The target was the Holliday junction resolvase RusA from Veillonellaceae.

Target sequence: MNQPYTFTITGRPITKKNSMRRTKNSLMQSKQYAAYEESALWQLKVRHKENTIDCPVIMTALYYMPNRKSWPDLIGLLQATCDILEKAAILANDRLVVGFGDSRIAGIDKQNPHVDIGIEIVPTDGIAYTLDPYVLKNMRRA

Starting minibinder sequence: QDLSDYGISFTNPDDDSFYRFDFKTDILYYTDADDNETSYDLKEARKILEKKKAEGNLNAKLILEAIDAR

Folding the sequences together gives this model.
């Protein structure tokens, strides 16, 4: 039986922006994301990570924002988290995320904005998500 | 695995200003909401981080622990 892997990344959840750096707000978002990503990678890498996951997963992320200002897009937060898990070598590739479960912006934590992340490995006999490596390679190319 | 290649950052609770600590240089950077940057050497950085830790900021605590573990 597969057990979920759980992580907490402290810091204000922030979306990755395709920055053109033409405005002050775009530059600030780009700097904030770069700092957040670096901090997230530090926090994940200091935890012992012998096993990179290389099979399909459901990633559930619960985001706790510091306030209601500048409320981010959930899809953007999920994309950033997947990218970070790949860069931290927790996932071999972010394409392994085949579902997001009950992921949501779950609440406010002014003192400690954070995200709680759970990873559930898809069982081998799960039809939609249990594919052999050959099929996965061909799906990636499609 | 050189964690010194990464910084640790945290935002202030009331605005988009944030701190980032660079473990290679031991400089704490503060970027205000207008994108003006201030830097603090380690002596000043410790004072700021101790205050933020006392206020409950977990990333300020993490920075201090990482510095002290060296």
């Amino acid at each position: 039986m597969n057990q979920p892997y759980t992580f907490t990344i402290t810091g204000r959840p922030i979306t990755k922006k395709n920055s053109m750096r033409r405005t002050k707000n775009s530059l600030m978002q780009s700097k904030q994301y770069a700092a957040y990503e670096e901090s997230a990678l530090w926090q994940l890498k200091v935890r012992h990570k012998e096993n990179t996951i290389d099979c399909p997963v459901i990633m559930t992320a619960l985001y706790y924002m510091p306030n209601r200002k500048s409320w981010p897009d959930l899809i953007g937060l999920l994309q950033a988290t997947c990218d970070i898990l790949e860069k931290a070598a927790i996932l071999a590739n972010d394409r392994l995320v085949v579902g997001f479960g009950d992921s949501r912006i779950a609440g406010i934590d002014k003192q400690n904005p954070h995200v709680d992340i759970g990873i559930e490995i898809v069982p081998t006999d799960g039809i939609a998500y249990t594919l052999d490596p050959y099929v996965l390679k061909n799906m990636r190319r499609a | 695995q050189d964690l010194s290649d990464y910084g640790i950052s945290f935002t202030n609770p009331d605005d988009d200003s944030f701190y980032r600590f660079d473990f290679k240089t031991d400089i704490l950077y503060y970027t205000d909401a207008d994108d003006n940057e201030t830097s603090y050497d380690l002596k000043e950085a410790r004072k700021i981080l101790e205050k933020k830790k006392a206020e409950g900021n977990l990333n300020a605590k993490l920075i201090l622990e990482a510095i002290d573990a060296r």

Every structure and every verdict on binding below was computed, not measured.

In step 1, the D22S/N57V variant was compared with the starting design, and its predicted binding was judged better. Binder position 22, in strand 2, had no stable target contact as either Asp or Ser. Loop residue Asn57 had grazed target Asn112, whereas Val57 made no lasting contact. Elsewhere, binder Arg20 came to rest against target Ala35. The contacts at the changed positions did not explain the gain. This variant became the parent, the best design so far and the basis for further changes.

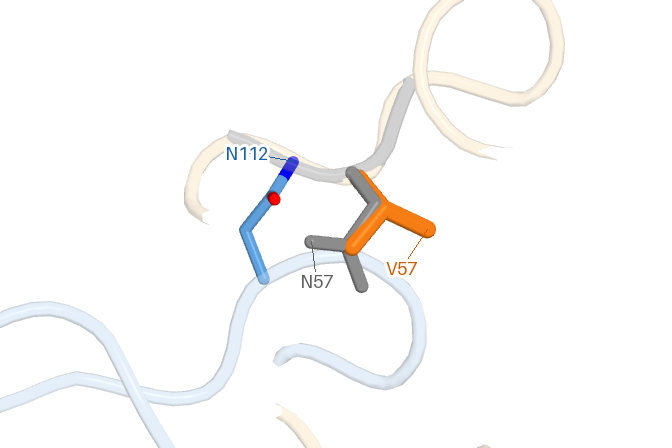
N57V near target Asn112, with the old side chain in gray, the new one in orange and the target residue in blue. In every panel, a dashed line is a polar contact in that particular model; some don't hold up in repeat predictions, and the text doesn't count them.

For F23M with T31V, in step 2, predicted affinity was sharply down. Binder Phe23, in a loop, had lain against target Trp42, which methionine hardly reached. In strand 3, Val31 met target Met28 as threonine had. Binder Arg20 exchanged its Ala35 contact for a salt bridge to target Glu38. The loss of an aromatic ring or of a hydroxyl may have mattered, but this pair could not separate the two.

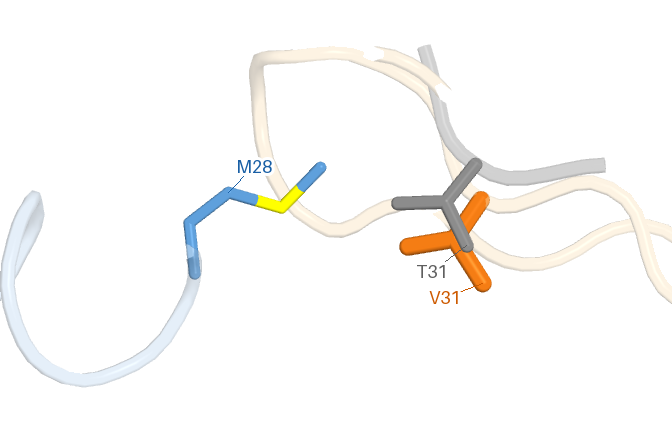
T31V beside target Met28.

In step 3, G7M and D35G made the binder's modelled binding far worse. Met7, in strand 1, kept the backbone hydrogen bond to target Ser39 and added packing and a backbone hydrogen bond with target Glu38. In strand 4, Asp35 had leaned on target Lys31 and formed a salt bridge with it, while glycine only brushed Lys31 and Met28. Losing the charge pair was a plausible cost, although position 7 may also have accommodated a side chain poorly.

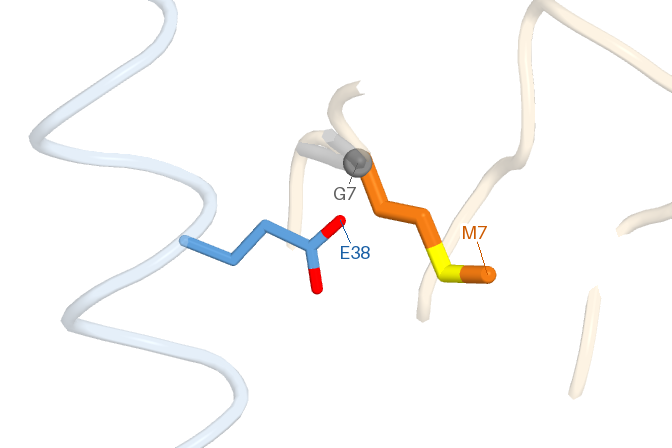
G7M beside target Glu38.

The D32E/N59Y variant of step 4 was assessed against the parent, and its predicted binding was far worse. Binder Asp32, in strand 3, had only skimmed target Met28. Asn59, in helix 2, had sat against target Thr10 and hydrogen-bonded to both its backbone and its side chain. The variant could not be placed reliably on the target. A bulky tyrosine probably could not reproduce the compact amide's bonding, though N59Y was not tested alone.

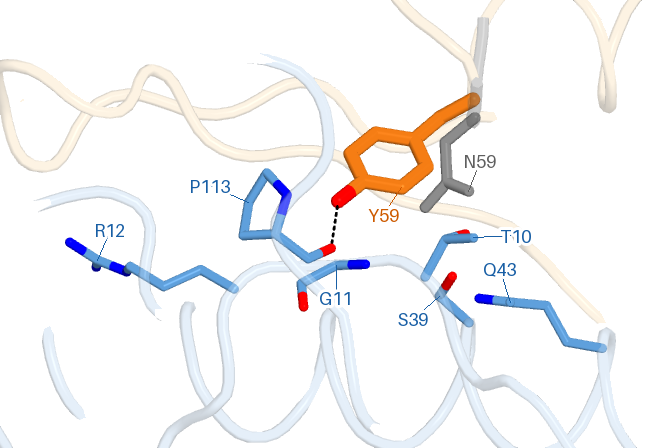
N59Y among target Thr10, Gly11, Arg12, Ser39, Gln43 and Pro113.

With L58Y, in step 5, computed affinity was essentially flat. Binder Leu58, in helix 2, had rested on target Thr10 and Asn112. Tyrosine kept both contacts and added a hydrogen bond between its backbone and that of target Gln111. The site appeared to have room for an aromatic ring, but the extra bond brought no clear benefit, and the parent was retained.

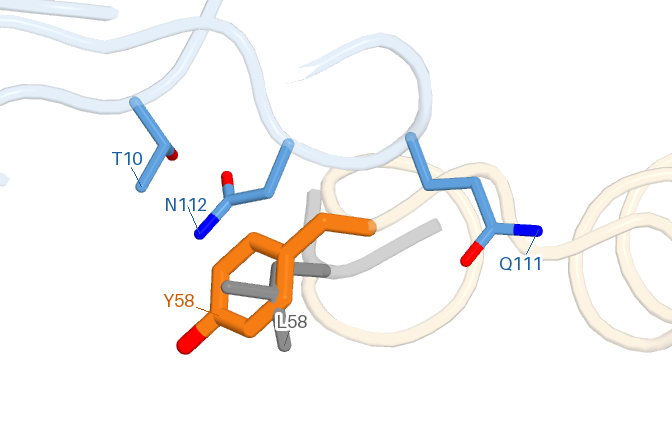
L58Y with target Thr10, Gln111 and Asn112.

In step 6, L3E was predicted to make the design bind far less well. Leu3, in a loop near the binder's N terminus, had covered target Trp42 and Val46, and the glutamate variant yielded no dependable binding arrangement. This single change suggested that the patch needed a nonpolar partner, since a carboxylate there would shed water without a compensating interaction from either residue.

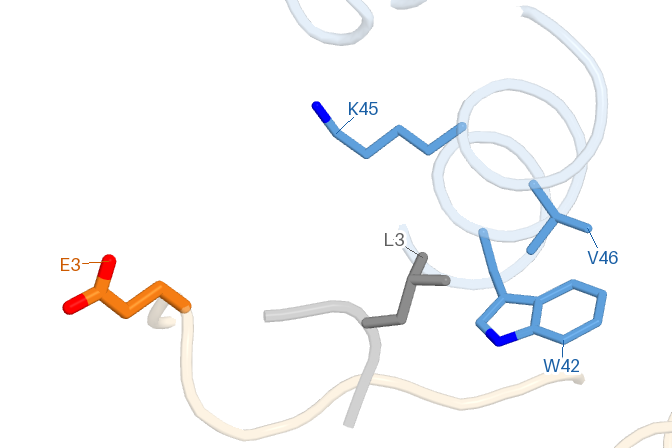
L3E laid onto the parent's pose, with target Trp42, Lys45 and Val46.

Step 7 set the F23M/L58M variant against the parent, and their predicted binding was judged about equal. Binder Met23 again made only glancing contact with target Trp42, while Met58 preserved leucine's packing against target Thr10 and Asn112. The salt bridge from binder Arg20 to target Glu38 reappeared. Losing the Phe23 ring was therefore tolerable in this setting, which argued against it as the sole cause of the drop in step 2. Neither change was kept.

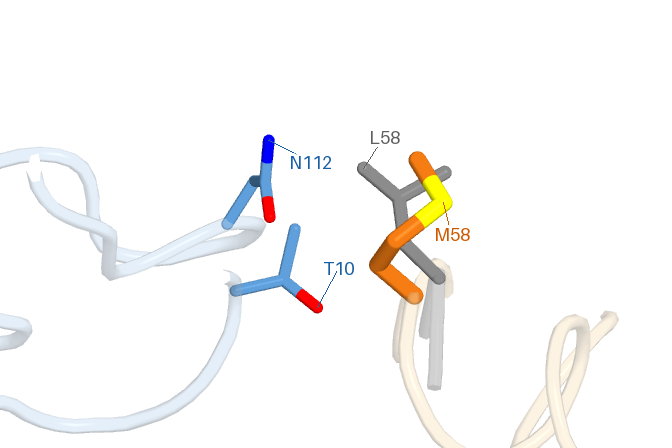
L58M with target Thr10 and Asn112.

For T31V with N59T, in step 8, predicted affinity was down. Binder Val31 still touched target Met28. Thr59 retained a hydrogen bond to target Thr10 but lost asparagine's packing and its bond to that residue's backbone. Binder Leu58 also lost touch with Thr10, and Arg20 switched from target Ala35 to Glu38. A looser hold on Thr10 could account for the result, but T31V had now appeared in two poorer variants and could not be cleared.

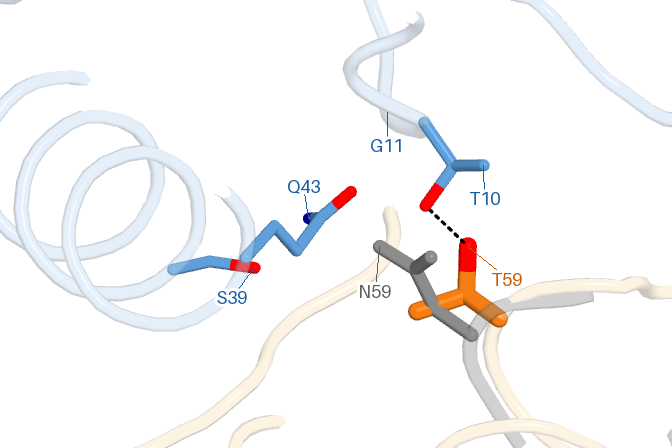
N59T among target Thr10, Gly11, Ser39 and Gln43.

In step 9, S9Q and F18E together left the binder with far weaker computed binding. Ser9, in strand 1, had fitted against target Ala35, hydrogen-bonded to its backbone, and used its own backbone to bond to target Ser39. Phe18, in strand 2, had spread over target Met28, Lys31, Gln32 and Ala35. No trustworthy complex emerged for the variant. Glutamine may have crowded a tight site, glutamate may have been a poor substitute for a broad nonpolar ring, or both.

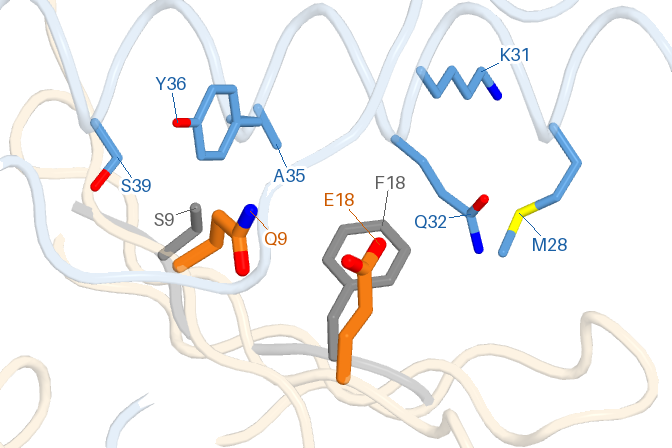
S9Q and F18E with target Met28, Lys31, Gln32, Ala35, Tyr36 and Ser39.

The S9A/F18L variant was evaluated in step 10, and its predicted binding was far below the parent's. Binder Ala9 still contacted target Ala35, but the hydrogen bonds made by serine were gone. Leu18 reached target Gln32 and Ala35 but no longer Met28 or Lys31, and binder Thr11 lost contact with target Arg12. Even these conservative changes thinned the interface, suggesting that the hydroxyl, the ring's reach or both were important.

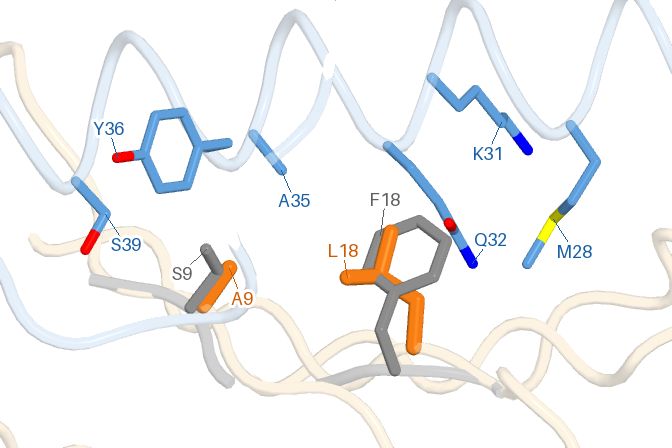
S9A and F18L with target Met28, Lys31, Gln32, Ala35, Tyr36 and Ser39.

With D34N, in step 11, expected affinity stayed about level. Binder loop residue Asp34 had been only marginally in contact with target Lys24, and asparagine had no persistent partner. The negative charge at this peripheral position apparently contributed little, and the change was not carried forward.

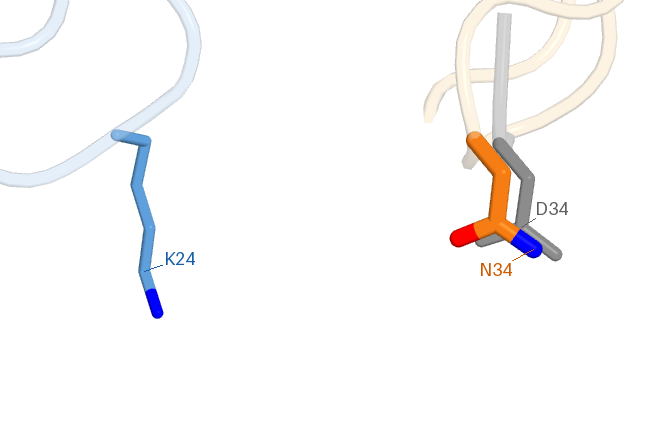
D34N near target Lys24.

In step 12, S9L alone made the design bind much worse in the prediction. Where binder Ser9 had sat closely against target Ala35 and bonded to Ala35 and Ser39, the leucine variant found no reliable placement. Leucine both removed the hydroxyl and added bulk. Together with the glutamine and alanine variants, this pointed to a site suited to a small side chain able to hydrogen-bond to the target backbone.

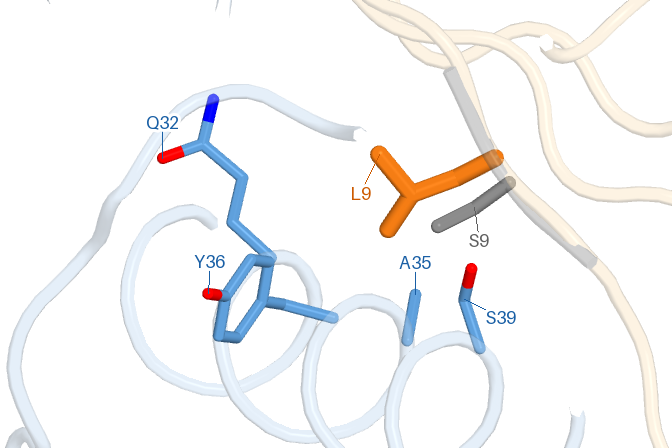
S9L with target Gln32, Ala35, Tyr36 and Ser39.

Step 13 compared L58F/N59H with the parent, and modelled binding was judged far worse. Both original helix 2 residues had engaged target Thr10, with Leu58 also meeting Asn112, but the variant's position was too uncertain to assign contacts. Because binder position 58 had tolerated tyrosine and methionine, N59H was the likelier cause. Every variant lacking Asn59 had fared worse, although each carried a second change.

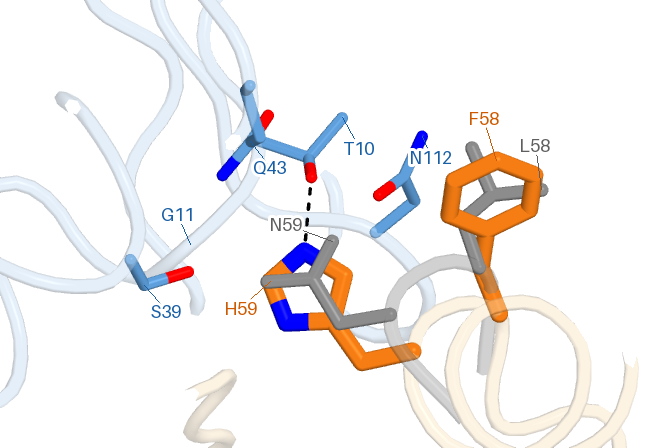
L58F and N59H with target Thr10, Gly11, Ser39, Gln43 and Asn112.

For I8D with F18L, in step 14, predicted affinity fell steeply. Binder Ile8, in strand 1, had pressed against target Trp42, and Phe18 had covered the helical surface from target Met28 to Ala35. The variant gave no credible bound structure. Aspartate probably suited the nonpolar face of Trp42 poorly, but F18L had also been part of a much poorer variant in step 10, so the loss could not be assigned to either.

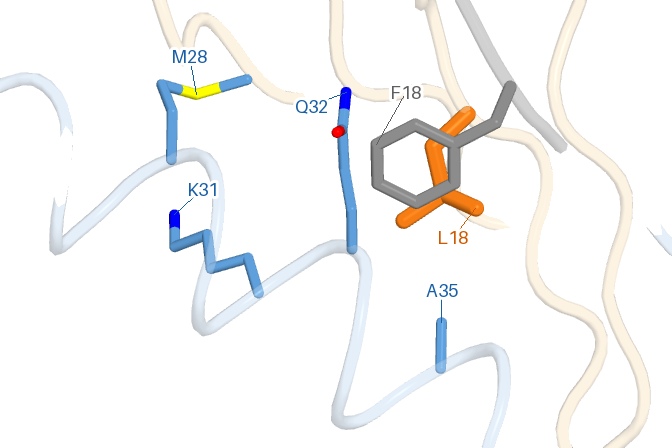
F18L with target Met28, Lys31, Gln32 and Ala35.

In step 15, I8V was predicted to make the design bind better. Binder Val8 lay against target Trp42 just as isoleucine had, so the contacts did not reveal the reason. Valine remains nonpolar and β-branched, which suits a strand, and being one carbon smaller it may have allowed a closer fit. This variant became the parent.

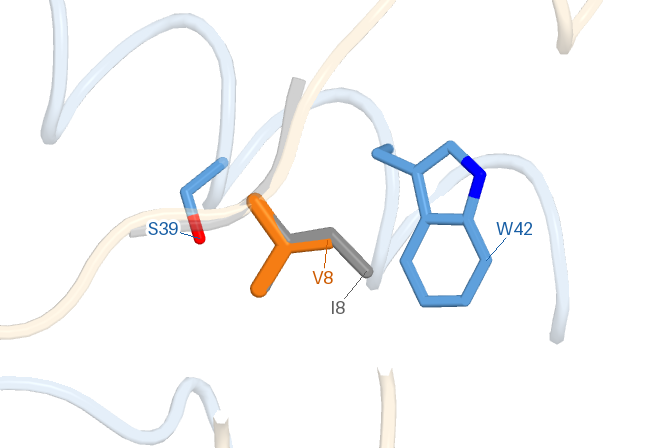
I8V with target Ser39 and Trp42.

In step 16, the D15L/L58Y variant was weighed against the new parent, and its predicted binding was better. Binder loop residue Asp15 had scarcely reached target Arg12. Leu15 nestled against Arg12 and Lys69, presumably along their aliphatic stems, and its backbone took over the hydrogen bond to target Gln32 from binder Asp16. Leu58 had contacted target Thr10 and bonded through its backbone to Asn112, whereas Tyr58 packed against both. Binder Arg20 gained the salt bridge to target Glu38, and the backbone of binder Glu55 bonded to target Gln111. The neutral result for L58Y alone, on the earlier parent, suggested that D15L drove the gain, though the two may have cooperated. Both were kept.

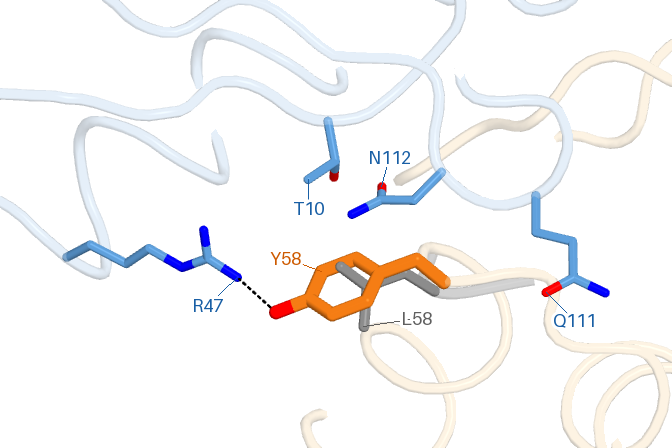
L58Y with target Thr10, Arg47, Gln111 and Asn112.

The best design overall carried I8V, D15L, D22S, N57V and L58Y. Its interface was modelled with confidence, and its predicted binding was far better than that of the starting design.

Final sequence: QDLSDYGVSFTNPDLDSFYRFSFKTDILYYTDADDNETSYDLKEARKILEKKKAEGVYNAKLILEAIDAR

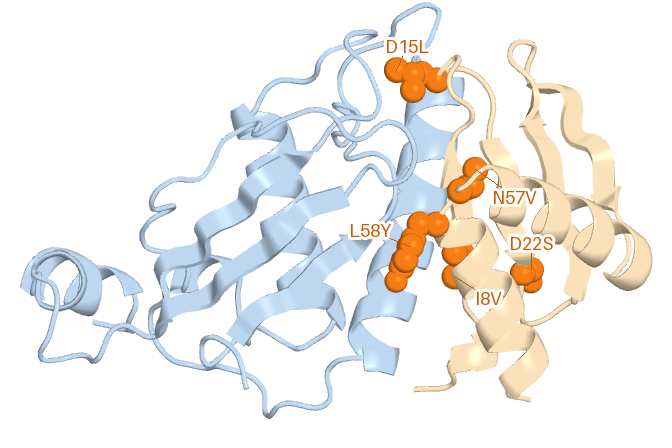
The final complex, with the target in pale blue, the binder in pale orange and the side chains that differ from the start as orange spheres.

Overall, the predictions favored a nonpolar cover for target Trp42, supplied by binder Leu3, Tyr6, Val8, Phe23 and Ala66, with valine preferred to isoleucine at position 8. Along the target surface from Met28 to Ser39, they favored retaining the backbone bonding of binder Gly7, a small hydroxyl side chain at position 9, an aromatic ring at 18, threonine at 31 and an aspartate at 35 to pair with target Lys31. Of these, only Ser9 was tested alone. At target Thr10, the preferred partner appeared to be binder Asn59, while position 58 accepted leucine, methionine or tyrosine. Leucine at binder position 15, alongside Tyr58, suited target Arg12 and Lys69 better than aspartate, despite their positive charge.

The predictions disfavored acidic residues facing Trp42, bulk at position 9, and combinations that replaced Phe18, Thr31 or Asn59. The salt bridge from binder Arg20 to target Glu38 accompanied better, equal and worse variants alike, so it was no reason to give up established packing or hydrogen bonds.